Substitutions in a minibinder against general stress protein CsbD

The target is general stress protein CsbD from Bacteroidota.

Target sequence: MGSTLNLKAPWEKVKELLKENDHTLTDDDLRYTPGQEDELLGRLQEKMKKDKQAVKEYIESISSNSAKAS

Starting binder sequence: SDLKREVLERFDKAVDEIIEEEMEALRKGSPEERRELIQDIINIMEAQMENWLAYVKEVVPSPEEARRIQEELRRIIKERIRRKVEEIKRRLN

Predicted structure:
């Protein structure tokens, strides 16, 4: 099963919120291609010291807050 | 072209999976809960669309060709989103 990200807002908005919450994240860390979510999650797993599922849930939570805040 | 077909196929597959994941919640929900969940699904589908359009800009070298493909894909995908919402509503009756 490939990893999916069920984002409620476009990635560009989610990416900016992630950088605001964690200033150590760079644009290169947050490089994202639809269908290649596993590569993104793998990079963030190593950097954030969390497993891929935890990173996925964190990102999706940020996307949900972005949708509700707007 | 092969790019447009690939994008549309992967969009449909991802969205169909999301719809199937949410179908039980939709059936159990109050009218208000259904409306909110349908809006969430729409937001997810539109976000998927925007992410695929960004991908087109990244992989198509000619900016003019990328914009043409993006405009065509946006038109097609918005119509598919409308039809998916109609399908969800039919399945709830």
């Amino acid at each position: 099963m490939g990893s999916t990200l069920n984002l409620k807002a476009p990635w560009e908005k989610v990416k900016e919120l992630l950088k605001e919450n964690d200033h150590t994240l760079t644009d290169d860390d947050l490089r994202y291609t639809p269908g290649q979510e596993d590569e993104l999650l793998g990079r963030l797993q190593e950097k954030m010291k969390k497993d891929k599922q935890a990173v996925k849930e964190y990102i999706e939570s940020i996307s949900s807050n972005s949708a509700k805040a707007s | 072209s092969d790019l447009k077909r690939e994008v549309l196929e992967r969009f449909d597959k991802a969205v169909d999976e999301i719809i199937e994941e949410e179908m039980e919640a939709l059936r159990k929900g109050s009218p208000e809960e259904r409306r909110e969940l349908i809006q969430d699904i729409i937001n997810i589908m539109e976000a998927q669309m925007e992410n695929w359009l960004a991908y087109v800009k990244e992989v198509v070298p000619s900016p003019e060709e990328a914009r043409r493909i993006q405009e065509e894909l946006r038109r097609i995908i918005k119509e598919r989103i409308r039809r998916k919402v109609e399908e969800i509503k039919r399945r709830l009756n």

None of these binders has been made or tested, so all structures and effects on binding are predictions.

1. The first candidate is Y55F, in the binder's second helix, where Y55 lies against target loop residues T33 and P34. Computed binding goes down. The model cannot place the variant reliably, so its contacts are unknown. Phenylalanine lacks only the hydroxyl, which suggests that this polar tip matters, although no hydrogen bond is seen for it.

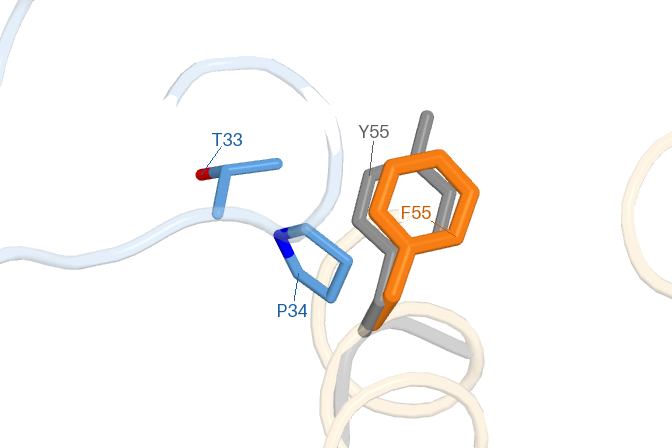
Y55F overlaid on the earlier design's pose near target T33 and P34, with the old side chain gray, the new one orange and target residues blue. These views use one predicted model apiece and draw its polar contacts as dashes; the description keeps to bonds found in a majority of the models.

2. N51T changes a second-helix residue that hydrogen-bonds to the backbone of target W11 and touches target Y32. Predicted affinity decreases, and the binding geometry becomes uncertain. Threonine branches close to the main chain and may be too short to reach the W11 backbone.

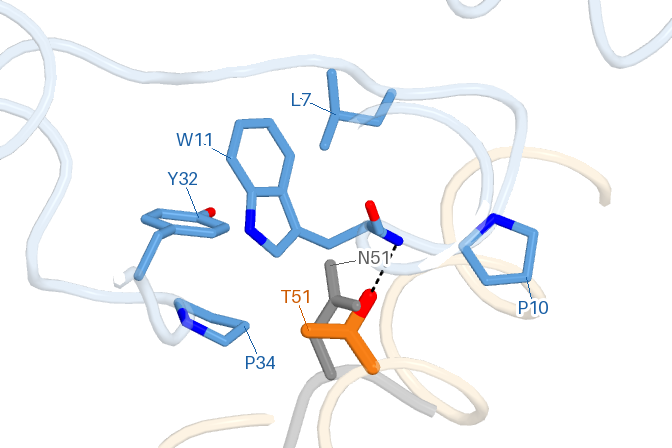
N51T with target P10, W11, Y32 and P34.

3. R10N/N43W/Y55L spans the first two helices. R10 only grazes target P34 and G35, N43 brushes target L7 and K8, and Y55 rests on T33 and P34. The result is a predicted loss, with no dependable placement. Removing the tyrosine again could be responsible, but so could the bulky tryptophan or the loss of the arginine.

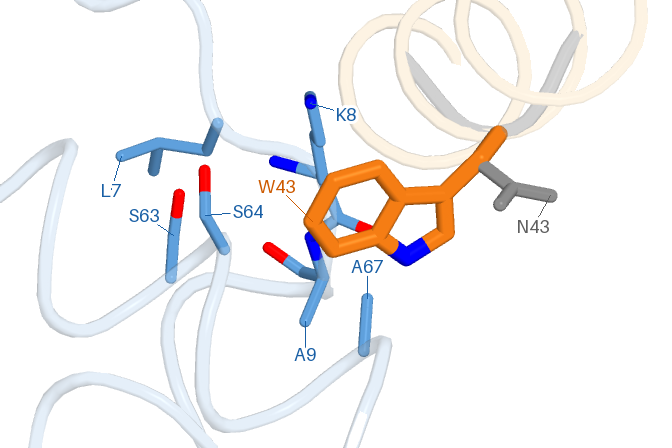
N43W overlaid on the earlier design's pose, with target L7, K8, A9, S63, S64 and A67.

4. I44L swaps the second-helix isoleucine that sits against target K8 for its isomer. The modelled interaction gets weaker, and the complex is poorly defined. Size and hydrophobicity hardly change, so side-chain shape is the likely issue.

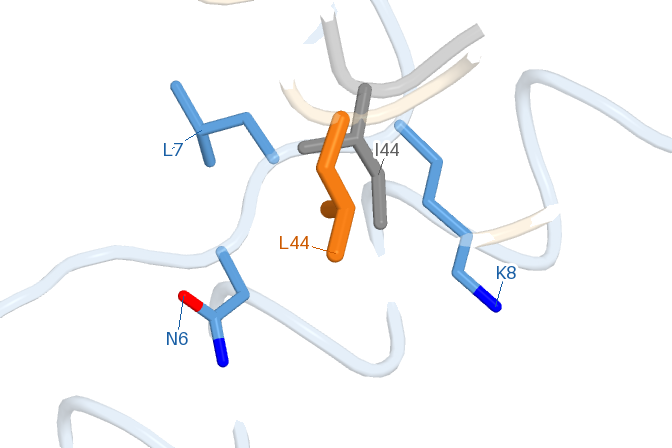
I44L beside target N6, L7 and K8.

5. E50W replaces the second-helix glutamate that lies across target P10. Predicted affinity falls, leaving no trustworthy view of the new contacts. Aromatic rings often stack well on proline, but here a rigid indole may fit less easily than a flexible, charged chain.

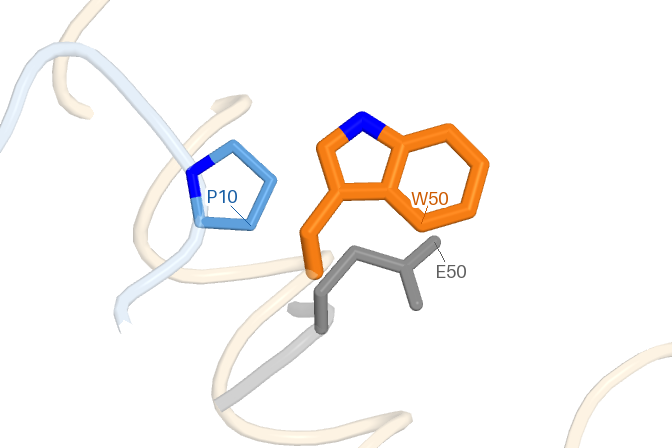
E50W next to target P10.

6. D40E lengthens a second-helix acid that both touches target K8 and forms a salt bridge with it. Computed binding drops, and the model is unsure where the binder sits. The charge is unchanged, so the extra methylene may misplace the carboxylate or add unhelpful flexibility.

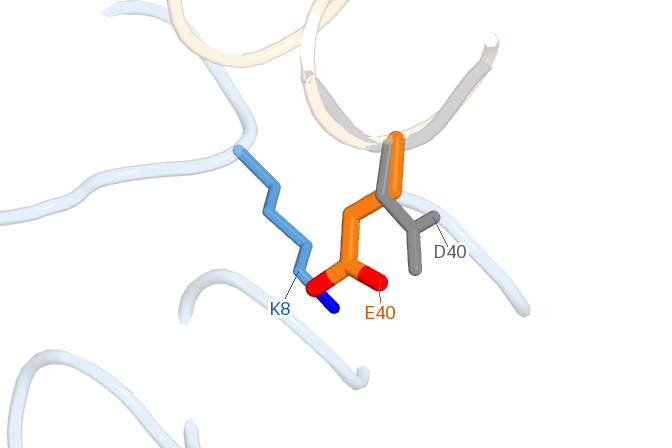
D40E overlaid on the earlier design's pose at target K8.

7. A47L/N51Q/Y55W enlarges a row of residues along the second helix. A47 meets target A9, N51 bonds to the W11 backbone and touches Y32, and Y55 covers T33 and P34. The predicted loss is large, and no clear arrangement emerges. The added bulk may hold the helix away from the target loops, though no single substitution can be blamed.

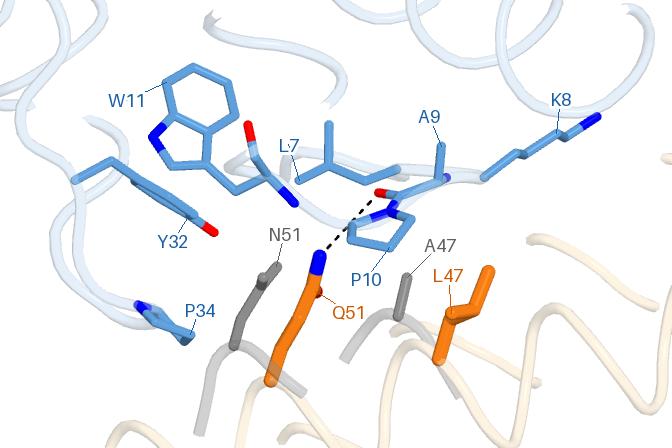
N51Q and A47L with target A9, P10, W11, Y32 and P34.

8. A47K alone alters the small residue facing target A9. The modelled interaction gets much weaker, with the binder's position unresolved. An alanine-to-alanine contact implies a close approach, which probably leaves little room for a long chain or water for its charge.

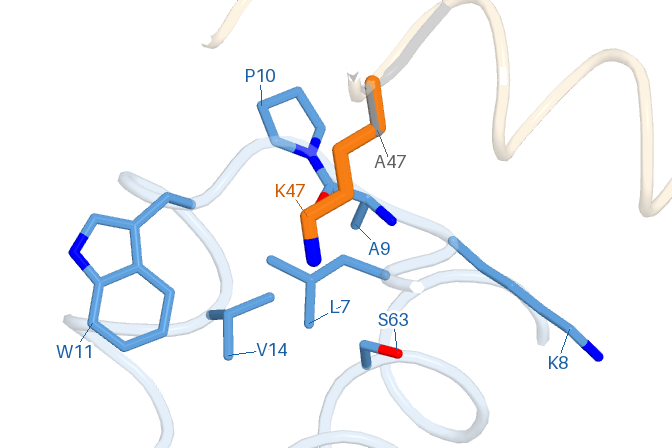
A47K overlaid on the earlier design's pose, with target K8, A9, P10 and W11.

9. N43S/A47G/E58A shortens side chains in the second helix. N43 lightly contacts target L7 and K8, A47 touches A9, and E58 has no lasting partner on the target. Predicted affinity decreases sharply, and the contacts cannot be read. Glycine removes the methyl that meets A9 and tends to loosen helices, a plausible cause that this combination does not isolate.

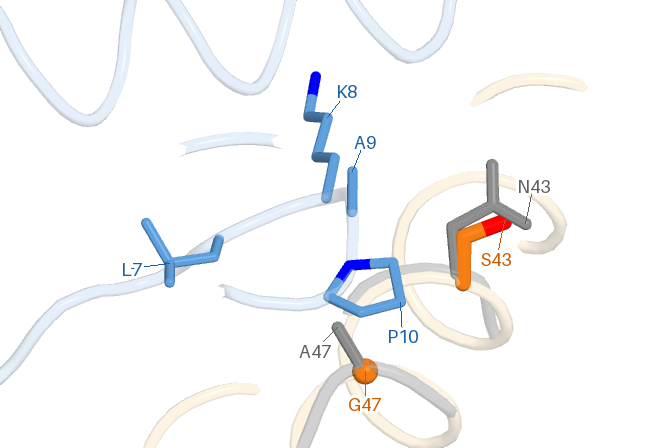
A47G and N43S overlaid on the earlier design's pose, with target L7, K8, A9 and P10.

10. A14R is in the first helix, where A14 makes no consistent contact with the target. Computed binding goes up, and this candidate becomes the best design so far. R14 lies against target T4 and hydrogen-bonds to target N6. Elsewhere, binder N51 trades its contact with Y32 for one with P34, and binder Y55 lets go of P34. The gain probably comes from a long polar side chain reaching a stretch of loop that alanine cannot.

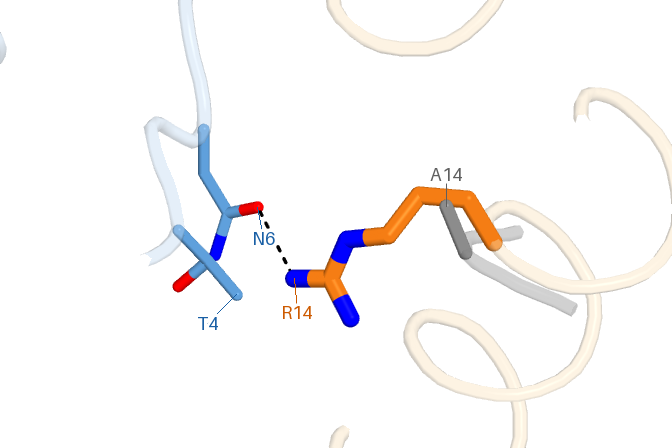
A14R with target T4 and N6.

11. I44F is made on the design carrying R14, in which I44 touches target N6 and K8. Computed binding goes far down, and the model settles on no reliable complex. The ring may be hard to accommodate among the neighbours it has in this design.

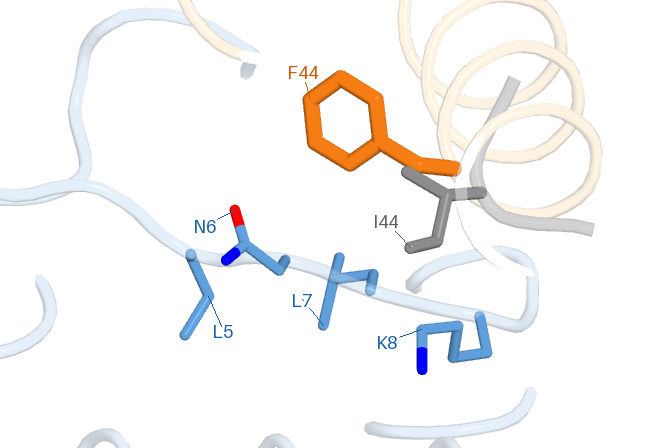
I44F with target L5, N6, L7 and K8.

12. D2E/I44F/N51D repeats that substitution with two others. D2, at the start of the first helix, has no regular target contact, I44 meets N6 and K8, and N51 bonds to the W11 backbone and touches P34. A large predicted loss follows, again without a credible placement. I44F alone does similar damage, so this says little about the other two.

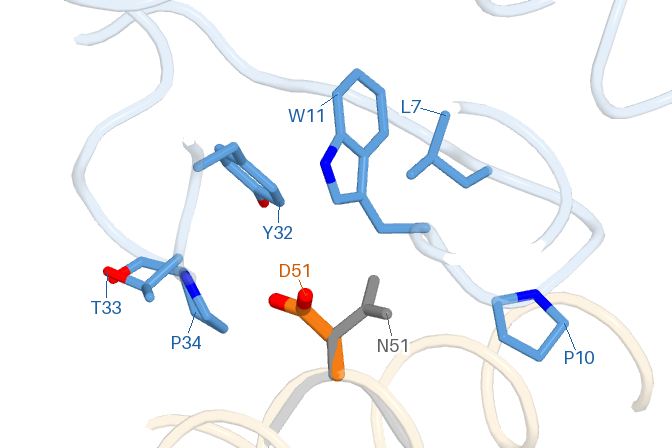
N51D overlaid on the earlier design's pose, with target P10, W11, Y32 and P34.

13. R10K/N51D/W52F changes R10, which skims target P34 and G35, N51, which holds the W11 backbone and touches P34, and W52, also against P34. Predicted affinity is essentially unchanged, and the substitutions are not kept. K10 makes no persistent contact and F52 still meets P34. D51 preserves the backbone hydrogen bond while touching P10, W11 and P34. Aspartate has nearly the shape of asparagine and can accept a bond from a backbone NH, which may be why it fits, although opposing effects could be cancelling.

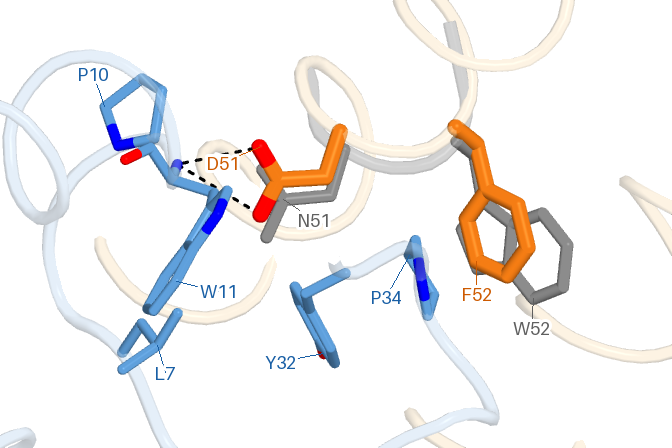
N51D and W52F with target P10, W11, Y32 and P34.

14. R14Y/E50N/E58R replaces R14, which touches target T4 and bonds to N6, along with E50, on P10, and E58, at the fringe of T33. The modelled interaction weakens greatly, and its geometry is in doubt. Tyrosine may be unable to imitate the arginine, but losing both acids also makes the binder more positive, and the causes cannot be separated.

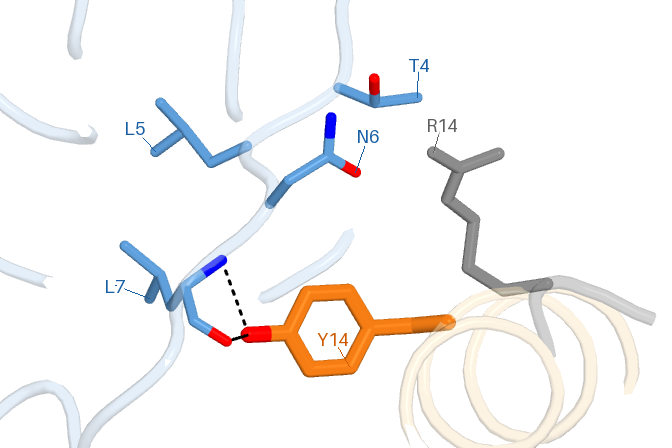
R14Y with target T4, L5, N6 and L7.

15. R14A/N43D/N51L reverts the arginine at target T4 and N6, changes N43, which now rests against K8, and replaces the N51 that bonds to W11 and touches P34. Predicted affinity drops steeply, with no convincing bound position. Neither the alanine nor the leucine side chain can hydrogen-bond, so the loss of both polar anchors is a likely explanation. The part played by N43D is unknown.

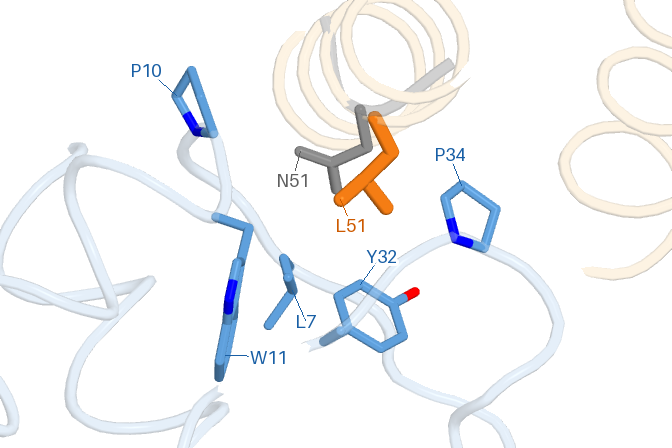
N51L overlaid on the earlier design's pose, with target P10, W11, Y32 and P34.

16. E21K/I44M/E58D combines I44, against target N6 and K8, with two peripheral residues: E21 of the first helix, which brushes N6, and E58, which brushes T33. Computed binding decreases, so the A14R design remains the best so far. K21 still grazes N6, M44 keeps both N6 and K8, and D58 falls out of regular contact. These small differences do not explain the loss.

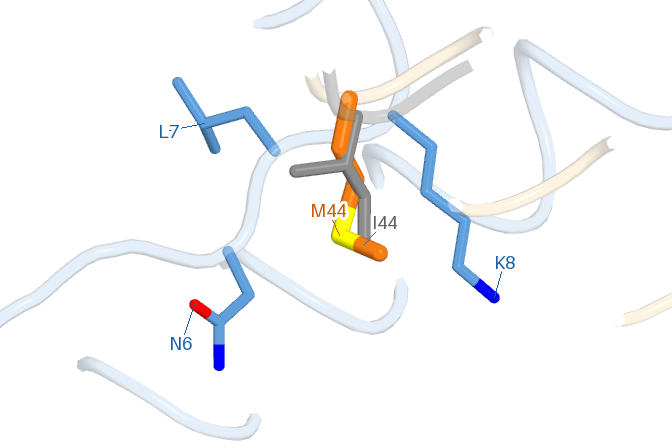
I44M with target N6, L7 and K8.

17. E21S/N43Q/I44L alters E21, at the edge of target N6, N43, against K8, and I44, against both. The modelled interaction becomes far weaker, and the binder cannot be located with any certainty. Leucine at 44 is also unfavorable alone in the starting design, so it may contribute, as may the longer side chain at 43.

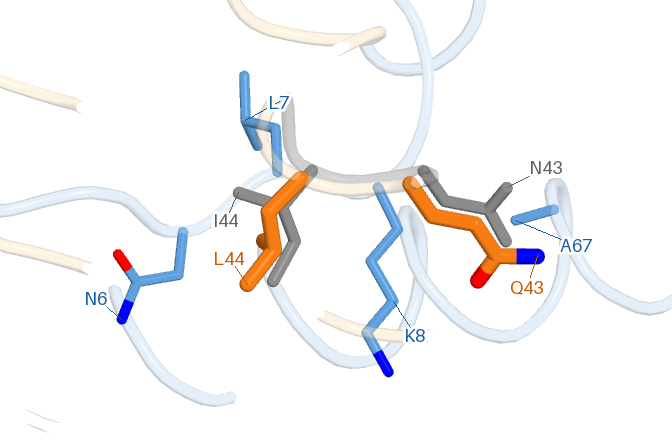
I44L and N43Q with target N6, L7, K8 and A67.

18. I18Q/I44F/N51D changes I18 in the first helix, by now only in slight contact with target N6, together with I44, on N6 and K8, and N51, bonded to W11 and touching P34. The predicted gain is large, and all three substitutions are carried forward. Q18 still only brushes N6, F44 lies against N6 but leaves K8, and D51 keeps the W11 backbone bond while touching P10, W11 and P34. Binder R14 gains a hydrogen bond to the backbone of target L5, and binder D40 loses its salt bridge with K8. Candidate 12 also contains I44F/N51D, so the opposite outcomes turn on having I18Q or lacking D2E. Q18 may let the ring and the target loop settle differently, but its own contact does not show this.

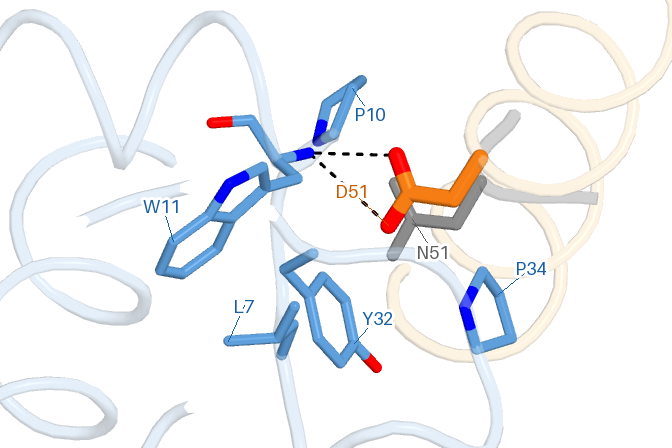
N51D with target L7, P10, W11, Y32 and P34.

Candidate 18 is the best design overall. It differs from the start by A14R/I18Q/I44F/N51D, and has much higher predicted affinity and a confidently modelled interface.

Final binder sequence: SDLKREVLERFDKRVDEQIEEEMEALRKGSPEERRELIQDIINFMEAQMEDWLAYVKEVVPSPEEARRIQEELRRIIKERIRRKVEEIKRRLN

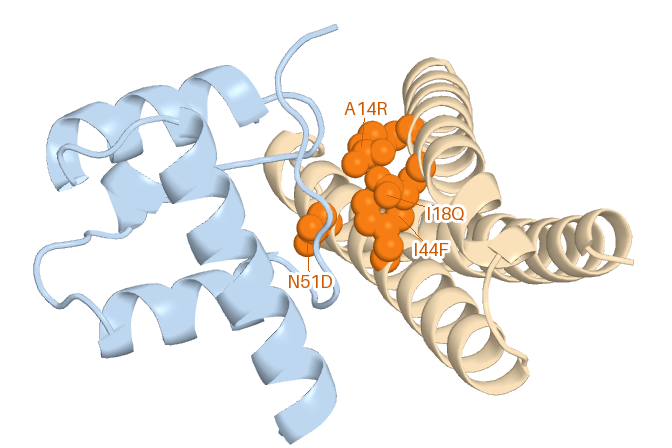
The final complex, with the target pale blue, the binder pale orange and the side chains that differ from the start as orange spheres.

The predictions favor a binder whose second helix follows the target loop from N6 to P10, reaches W11, and meets the T33 and P34 loop. Binder position 51 prefers a short hydrogen-bond acceptor, aspartate or asparagine, for the W11 backbone, and every candidate with threonine, glutamine or leucine there loses computed binding. From the first helix, arginine at 14 reaches target T4 and the L5 backbone, and it is the only substitution shown to give a predicted gain by itself.

Around these anchors, the models favor keeping alanine at 47 against target A9, aspartate at 40 and asparagine at 43 beside K8, and glutamate at 50 over P10. They also favor an aromatic ring at 52 on P34 and tyrosine at 55 by T33. The salt bridge to K8 appears dispensable, even though lengthening D40 is unfavorable. Position 44 carries a hydrophobic side chain against target N6, and the best choice depends on context: phenylalanine is favored only alongside Q18 and D51, so these are best kept as a set. The predictions argue against long side chains at 47, tryptophan at 50, leucine at 44 and dropping the hydroxyl at 55.